Reshaping a nanobody's interface with a ribonuclease

The target is a ribonuclease, an enzyme that cuts RNA, and the sequence here may be one domain of it. The site is made mostly of loops that mix charged side chains with aromatic rings.

Target sequence: MPGSAVASLAVAGLPAQGNEVLVMIRQGGPFRYEKDGTVFGNRERLLPSQKRGYYREYTVPTPGLSHRGARRIVCGGQQPKRPDACFYTDDHYSSFRLIVE

Starting nanobody: QVQLQESGGGLVQPGGSLRLSCAASGRTFNGLAIGWFRQAPGKGREFVASIIVFIRRIDYTDSVKGRFTISRDNAKNTMYLQMNNLKPEDTATYYCARDPELSDRLSEEDVDHWGQGTQVTVSS

Folding the sequences together gives this model.
């Protein structure tokens, strides 16, 4: 797509926990962490520019950790259960890849 | 159960140095975002510096980069802020803070525990 600044990641390349989170997003939960489903501000502008409230973030659990770890999915759209696009980070919001397929 | 205790504030001349400490009781800092905020008289509380040990990330507000250094001693469950080349603009009450949710950045609304604050005054 012209104008995309975000690399892609096929759904098959997500960790299993990431695929599970995508299912939970489409169901509207349940989610494990208080920040799950909350607005993501995109303050570093690493994702395409959108209105405030367009992006929501979700934790992707890392096996063996008792805290949220560094893995997240961020989805954008008017309907949280039917997002327009979702992005994956495994470095705590420092870079994102567009989840495709 | 978590308590944060700041120390090391005081009166210092411009160009001087101070080292602030934040001792935590109860749980360790591992798996948390921890850091420092400051509040000058008549102003809101502003972010100064943070550390997320798990991902080895350190952030500073622009006005303190190169002058302040955040660090921690896990064995002592203590976080430090080394402040060099202090300026009158650094005068404030300094608070240590933690965010157990590992948010995208340490922000005031995500802090679950604050210290009592320690005063830093920079004047000739």
């Amino acid at each position: 797509m012209p104008g995309s600044a975000v690399a892609s990641l096929a759904v098959a390349g997500l960790p299993a926990q990431g695929n599970e989170v995508l299912v939970m997003i489409r169901q509207g939960g349940p989610f494990r962490y208080e920040k799950d489903g909350t607005v993501f501000g995109n303050r570093e502008r690493l994702l395409p520019s959108q209105k405030r409230g367009y992006y929501r973030e979700y934790t992707v659990p890392t096996p063996g950790l008792s805290h949220r770890g560094a893995r997240r999915i961020v989805c954008g759209g008017q309907q949280p259960k039917r997002p327009d696009a979702c992005f994956y980070t495994d470095d705590h919001y420092s870079s994102f890849r567009l989840i495709v397929e | 159960q978590v308590q944060l205790q700041e120390s090391g504030g005081g009166l210092v001349q411009p160009g001087g140095s101070l080292r602030l400490s934040c001792a935590a009781s109860g749980r360790t800092f591992n798996g948390l975002a921890i850091g420092w905020f400051r509040q000058a008289p008549g102003k809101g509380r502003e972010f100064v510096a943070s550390i997320i040990v798990f991902i080895r990330r350190i952030d500073y507000t622009d006005s303190v980069k190169g002058r302040f250094t955040i660090s921690r001693d896990n064995a002592k469950n203590t976080m430090y802020l080394q402040m060099n080349n202090l300026k009158p603009e650094d005068t404030a009450t300094y608070y240590c803070a933690r965010d157990p949710e590992l948010s995208d950045r340490l922000s005031e609304e995500d802090v679950d525990h604050w210290g009592q604050g320690t005063q830093v005054t920079v004047s000739s």

All structures and binding outcomes here are computed, and none has been measured. Numbering runs sequentially along each chain, not by an antibody scheme. Target residues are always marked as such, and all others belong to the binder.

At the start, the binder's CDR2 loop lies against target L65, H67, G69 and H92. Its CDR3 loop makes backbone hydrogen bonds to target R68, R72 and H92, and meets the rings of target F40 and Y93 and the charges of target E34, K35, R43 and E44. Each variant makes several swaps in the template, the best design so far, and replaces it only if predicted to bind better.

If the G31K, L102N, D104W variant were built, would it beat the template at binding the target?

Prediction: Probably not; it would fall far short. In the template, G31 of CDR1 grazes target H67, L102 rests against target H67 and G69, and D104 lies on target F40 and Y93. The variant has no reliable placement, so its contacts are unknown. Added bulk at 31 and 104, or lost hydrophobic contact at 102, could be responsible.

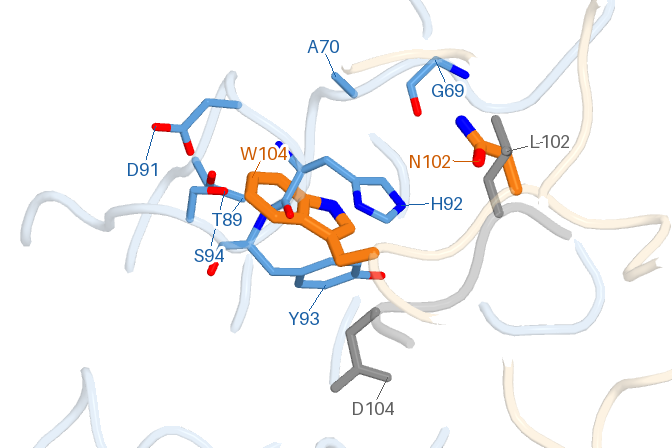
D104W and L102N, laid onto the template's pose near target G69, H92 and Y93, with old side chains gray, new ones orange and target residues blue. Throughout, dashed lines are the polar contacts of just the one model drawn; the description keeps to bonds found in a majority of the models.

Would the F54L, L102P, D104E variant bind less well than the template?

Prediction: Yes, less well. F54 spreads its ring over target L65, H67 and G69, and the L102 backbone hydrogen-bonds to target R72 and H92. The new contacts are uncertain, but proline restricts the backbone and lacks an amide hydrogen, which may suit this position poorly.

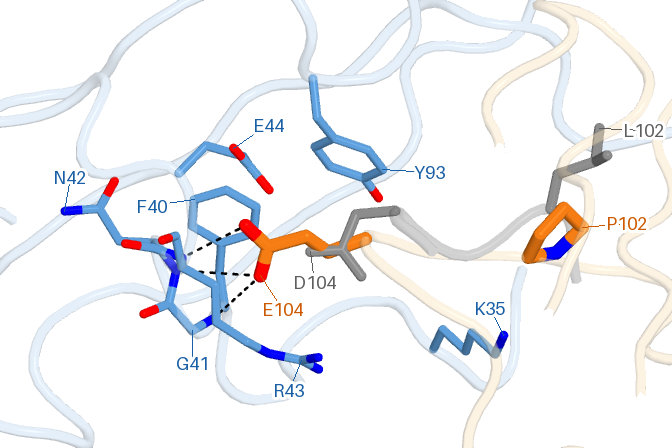
L102P and D104E, with target K35, F40, R43 and Y93.

Gain, loss or no change from N30D, E101H and R105G?

Prediction: Gain. E101 puts a negative charge beside target E34. H101 instead settles against that residue, keeping the contact with target K35 and the backbone bond to target R68. G105 gives up arginine's contact with target R43 and its salt bridge to target E44, but also removes a positive charge from beside target R43. Neither residue at 30 makes steady contact. Relief of like-charge repulsion is a plausible cause, though no swap is tested alone. This variant becomes the template.

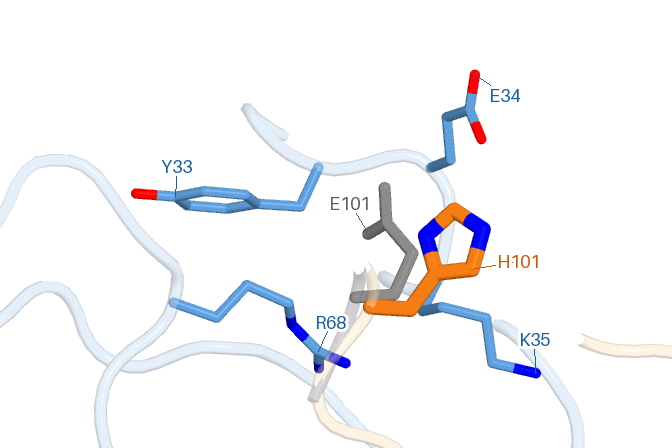
E101H, with target Y33, E34, K35 and R68.

Would a variant with L102I, D104N and D110G outdo the new template?

Prediction: Probably not; it would trail by a wide margin. D110 in CDR3 forms a salt bridge with target K35, which glycine cannot make. Isoleucine branches next to the hydrogen-bonded backbone at 102. Asparagine might ease the like-charge pairing of D104 with target E44, but no dependable binding arrangement emerges to show it.

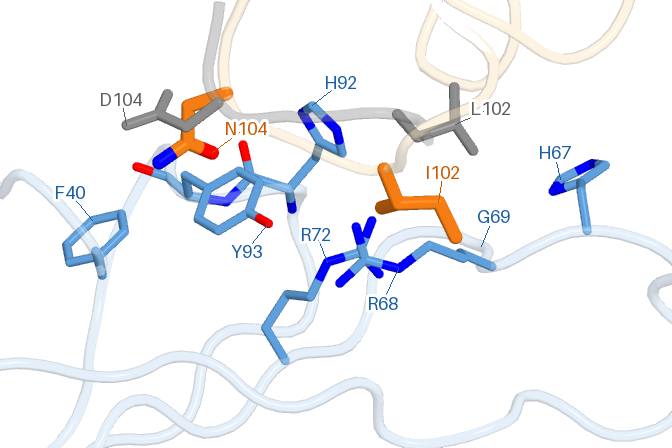
L102I and D104N, overlaid on the template's pose near target F40, R72, H92 and Y93.

Would R57Y, H101Y and L102I together weaken binding?

Prediction: Yes, greatly. In this template, R57 of CDR2 forms a salt bridge with target E44. Tyrosine removes the charge at 57, and at 101 it may be too large for the space beside target E34 and K35. These remain guesses, since the variant's position on the target is unresolved.

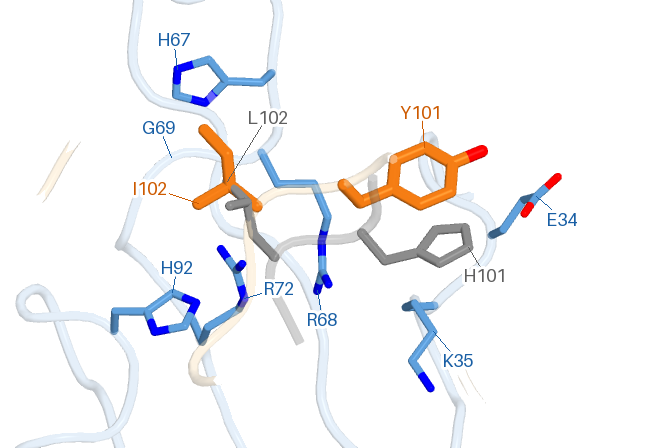
L102I and H101Y, set on the template's pose near target E34, K35, H67 and R68.

Do R57Y, H101D and D110L bring a gain, a loss or no change?

Prediction: A large loss. The swaps remove the charges that pair with target E44 and K35, and return an acid to the position beside target E34. No trustworthy complex emerges, but poorer charge matching is a reasonable inference.

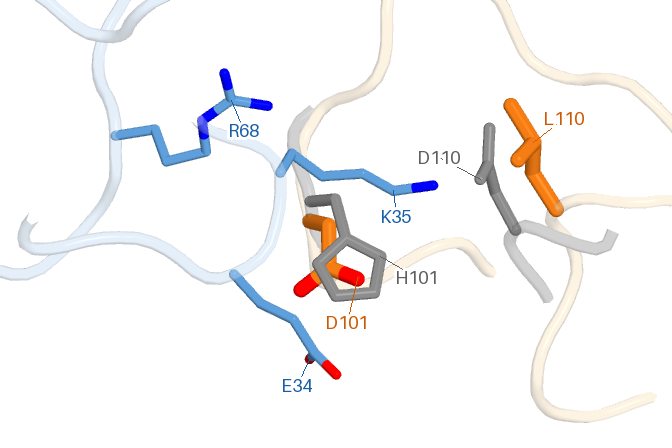
H101D and D110L, with target E34, K35 and R68.

Assuming the F54M, D104S, D110S variant were made, would it beat the template?

Prediction: Probably not; it would be much weaker. A flexible chain replaces the flat ring on target L65, H67 and G69. Serine offers less surface to target F40 and Y93 at 104, and no charge to target K35 at 110. Any of these could matter, and the variant cannot be placed with confidence.

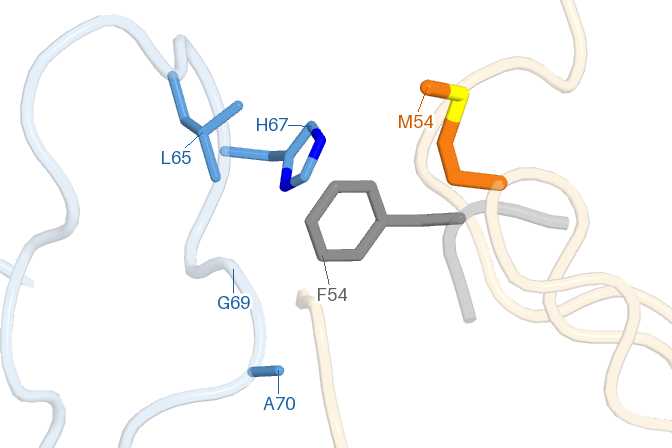
F54M, laid onto the template's pose near target L65, H67, G69 and A70.

Would the R57K, D104K, D110E variant hold the target less well than the template?

Prediction: Yes, far less well. Positions 57 and 110 keep their charges, though altered reach could disturb their salt bridges to target E44 and K35. Lysine at 104 brings a long, positive chain to the spot beside target F40 and Y93. Where the new side chains would settle is unclear.

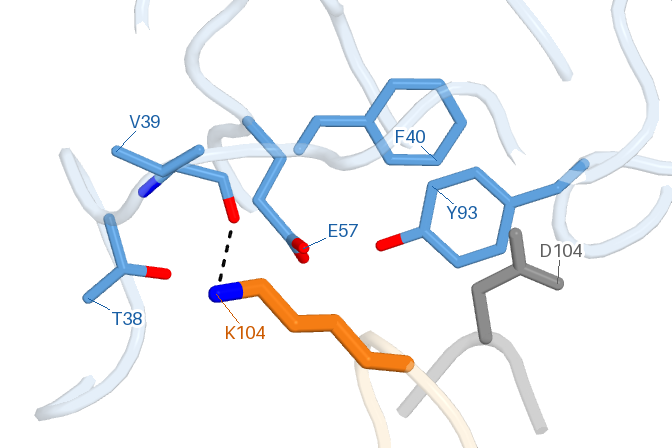
D104K, with target T38, F40, E57 and Y93.

Is it gain, loss or no change for S103K, D104E and E109A?

Prediction: A large loss. S103 only brushes target K35, H92 and Y93, and E109 has no steady partner. Lysine at 103 might repel target K35, and the longer acid at 104 might fit target F40 and Y93 poorly, but the modelled complex is too uncertain to tell.

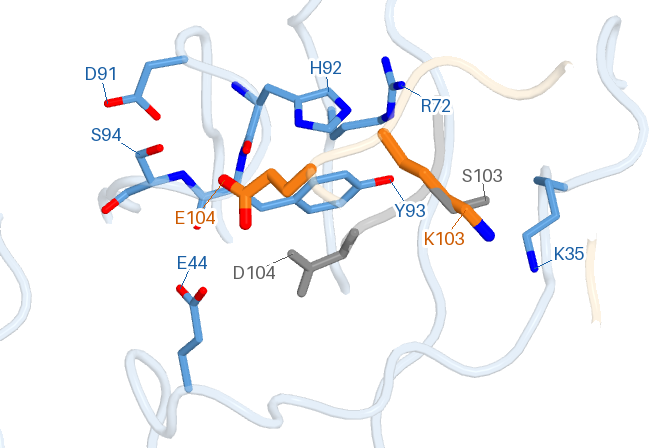
D104E and S103K, overlaid on the template's pose near target K35, E44, H92 and Y93.

If built, would the I52L, E109Q, D110L variant improve on the template?

Prediction: Probably not; it would fall far behind. I52 in CDR2 makes only glancing contact with target H92, and E109 has no lasting contact. Losing the salt bridge from D110 to target K35 is therefore the likeliest cause, although there is no reliable structure to check.

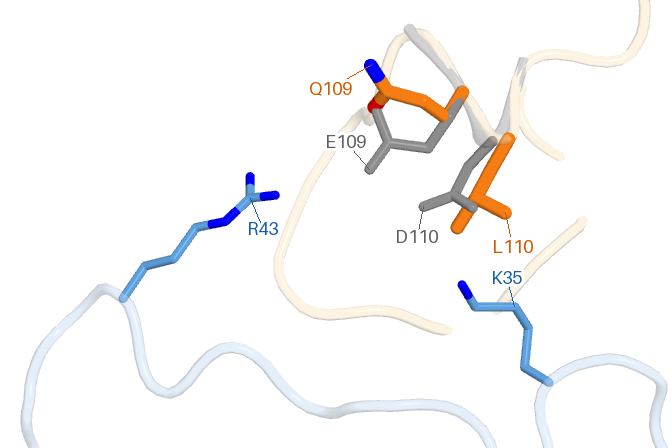
D110L and E109Q, set on the template's pose near target K35 and R43.

Would G31Y, I55T and S103Y leave the binder weaker than the template?

Prediction: Yes, much weaker. Large rings replace two small residues close to the target, G31 by target H67 and S103 by target K35, H92 and Y93. Threonine adds polarity where I55 leans on target H92. Crowding is plausible, but the variant's contacts cannot be established.

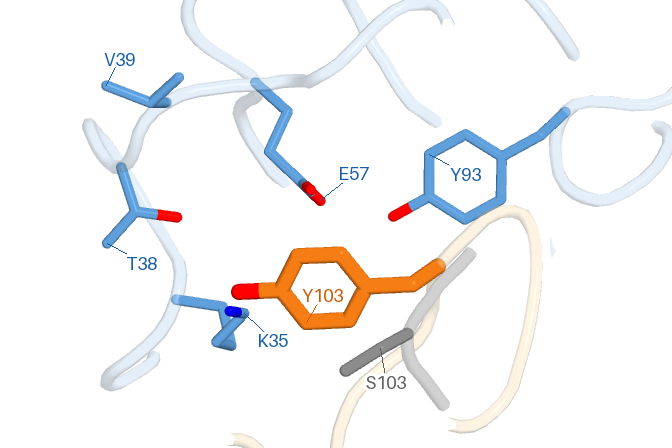
S103Y, laid onto the template's pose near target K35, T38, E57 and Y93.

Gain, loss or no change from F54P, I55V and S107L?

Prediction: Gain. P54 keeps contact with target H67 but loses target L65 and G69. V55 stays against target H92, and L107 in CDR3 just reaches target R43, where serine has no steady contact. Elsewhere, I52 closes onto target H92, while L102 loses contact with target R68 and G69. A better fit around target H92 may help, but the contacts do not clearly explain the gain. All three swaps pass into the template.

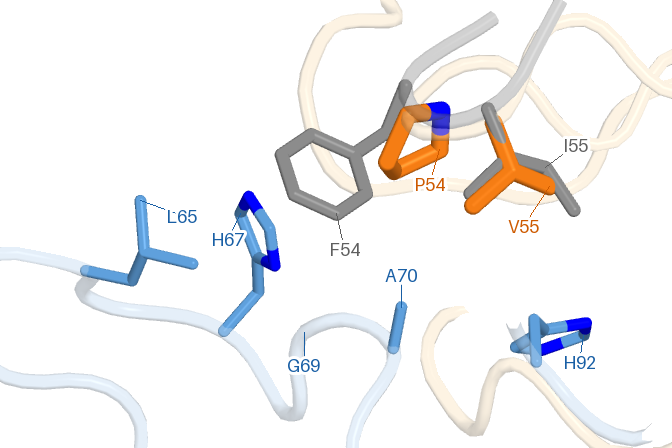
F54P and I55V, with target L65, H67, G69 and H92.

Would a G31R, I52L, L102F variant bind better than this template?

Prediction: Probably not; it would bind far worse. Arginine and phenylalanine both add bulk near target H67, possibly disturbing the backbone bonds from 102 to target R72 and H92. Leucine at 52 reshapes a side chain that now rests on target H92. No convincing placement is available to separate these effects.

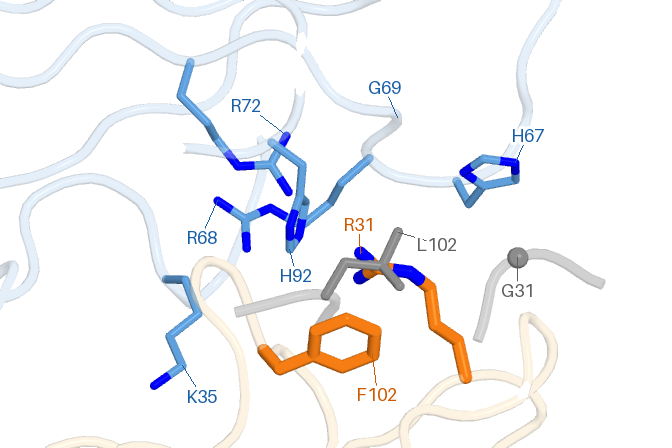
L102F and G31R, with target H67, R68, R72 and H92.

Would the D104K, L107W, D110K variant bind less well than the template?

Prediction: Yes, by a large margin. Lysine at 110 would turn attraction to target K35 into repulsion. The charge also reverses at 104, beside target F40 and Y93, and a bulky ring replaces the leucine that skims target R43. The charge reversals are natural suspects, though the bound arrangement is uncertain.

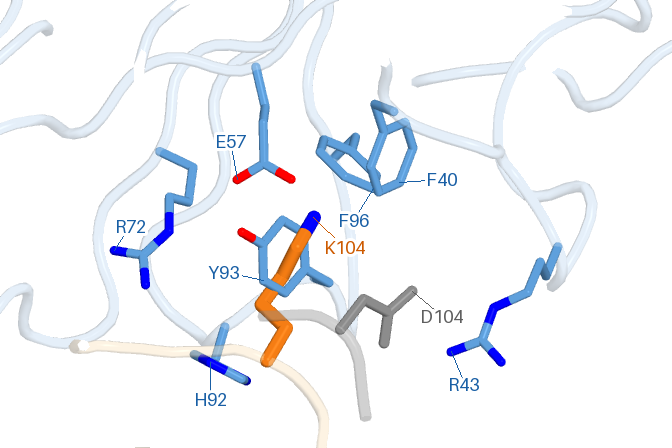
D104K, overlaid on the template's pose near target F40, R43, E57 and Y93.

Do I52Y, P54F and L107S add up to a gain, a loss or no change?

Prediction: A gain. Y52 keeps the contact with target H92, now with a ring to set against the histidine. The restored F54 again covers target L65, H67 and G69, and S107 touches target R43 as lightly as leucine does. R57 trades its salt bridge with target E44 for contact with target H92, L102 shifts from target H67 to target G69, and D104 is no longer close to target E44. Fuller coverage of both target histidines may explain the result. This variant is the new template.

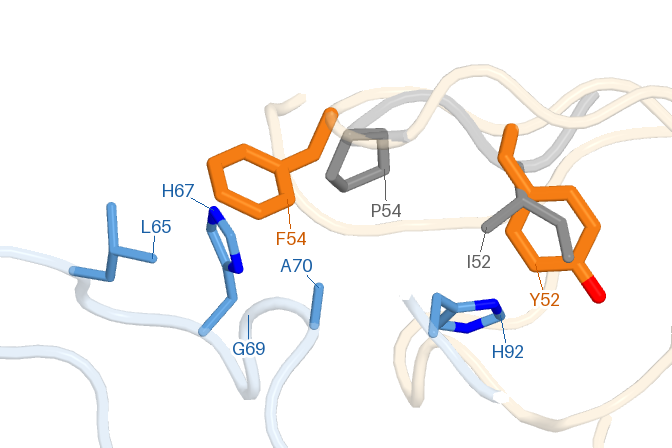
P54F and I52Y, with target L65, H67, G69 and H92.

Assuming the D30E, V55T, D104N variant were built, would it beat the template?

Prediction: Probably not; it would fall far short. D30 in CDR1 now sits against target H67, which E30 only grazes. T55 still meets target H92, and N104 keeps target F40 and Y93 while adding a hydrogen bond to target E44. H101 loses contact with target E34. These modest changes do not account for so large a drop.

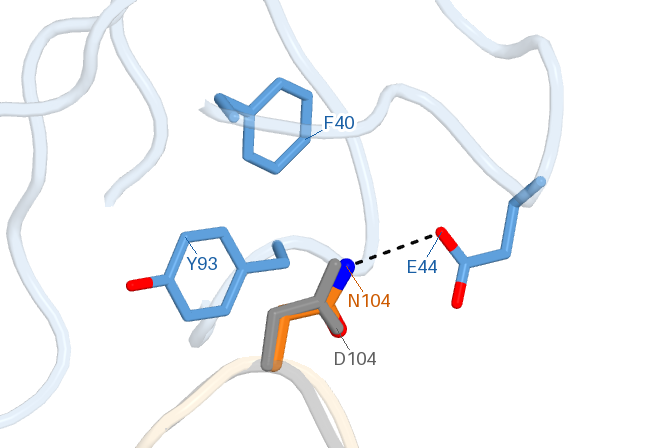
D104N, with target F40, E44 and Y93.

Would G31A, S107N and D110A weaken binding relative to the template?

Prediction: Yes, severely. G31 and S107 make only faint contact with target H67 and R43 respectively, whereas D110 holds the salt bridge to target K35. The variant has no well-defined position on the target. Loss of the bridge is the simplest inference, though even a methyl group at 31 could crowd the interface.

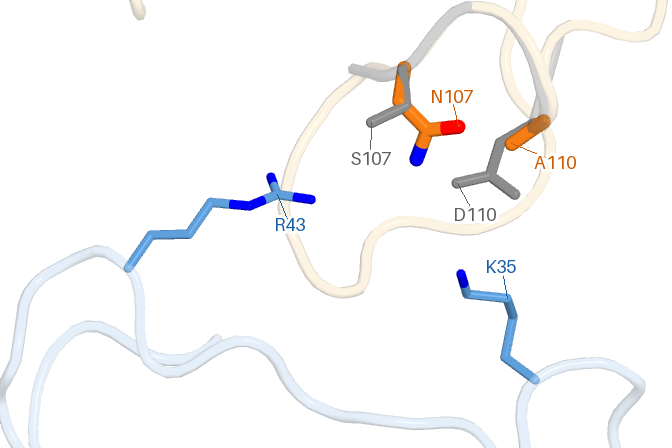
D110A and S107N, set on the template's pose near target K35 and R43.

The best design overall is the template produced by I52Y, P54F and L107S, and it is predicted to bind far better than the starting nanobody. Positions 54 and 107 are back to their original residues, so the net swaps are N30D, I52Y, I55V, E101H and R105G.

Final nanobody: QVQLQESGGGLVQPGGSLRLSCAASGRTFDGLAIGWFRQAPGKGREFVASIYVFVRRIDYTDSVKGRFTISRDNAKNTMYLQMNNLKPEDTATYYCARDPHLSDGLSEEDVDHWGQGTQVTVSS

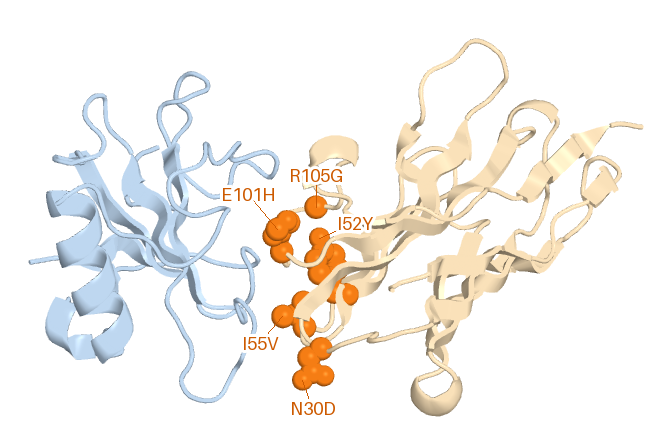
The whole final complex, with the target pale blue, the binder pale orange and the side chains that differ from the start as orange spheres.

The predictions favor a binder that surrounds the two target histidines. Target H92 takes an aromatic Y52, a small hydrophobic V55 and a hydrogen bond from R57. Target H67 takes D30 and the ring of F54, which also covers target L65 and G69, although proline at 54 is tolerated in one improved variant.

In CDR3, the predictions favor histidine over an acid at 101, beside target E34 and K35. They favor leucine at 102 with its backbone bonded to target R72 and H92, aspartate at 104 against target F40 and Y93, and aspartate at 110 paired with target K35. Every variant that alters 102, 104 or 110 is predicted to bind worse, even with a similar side chain, though each carries other swaps too. With the same caution, the predictions argue against enlarging G31 or S103, putting polar threonine at 55, or placing like charges beside target E34, K35 and R43.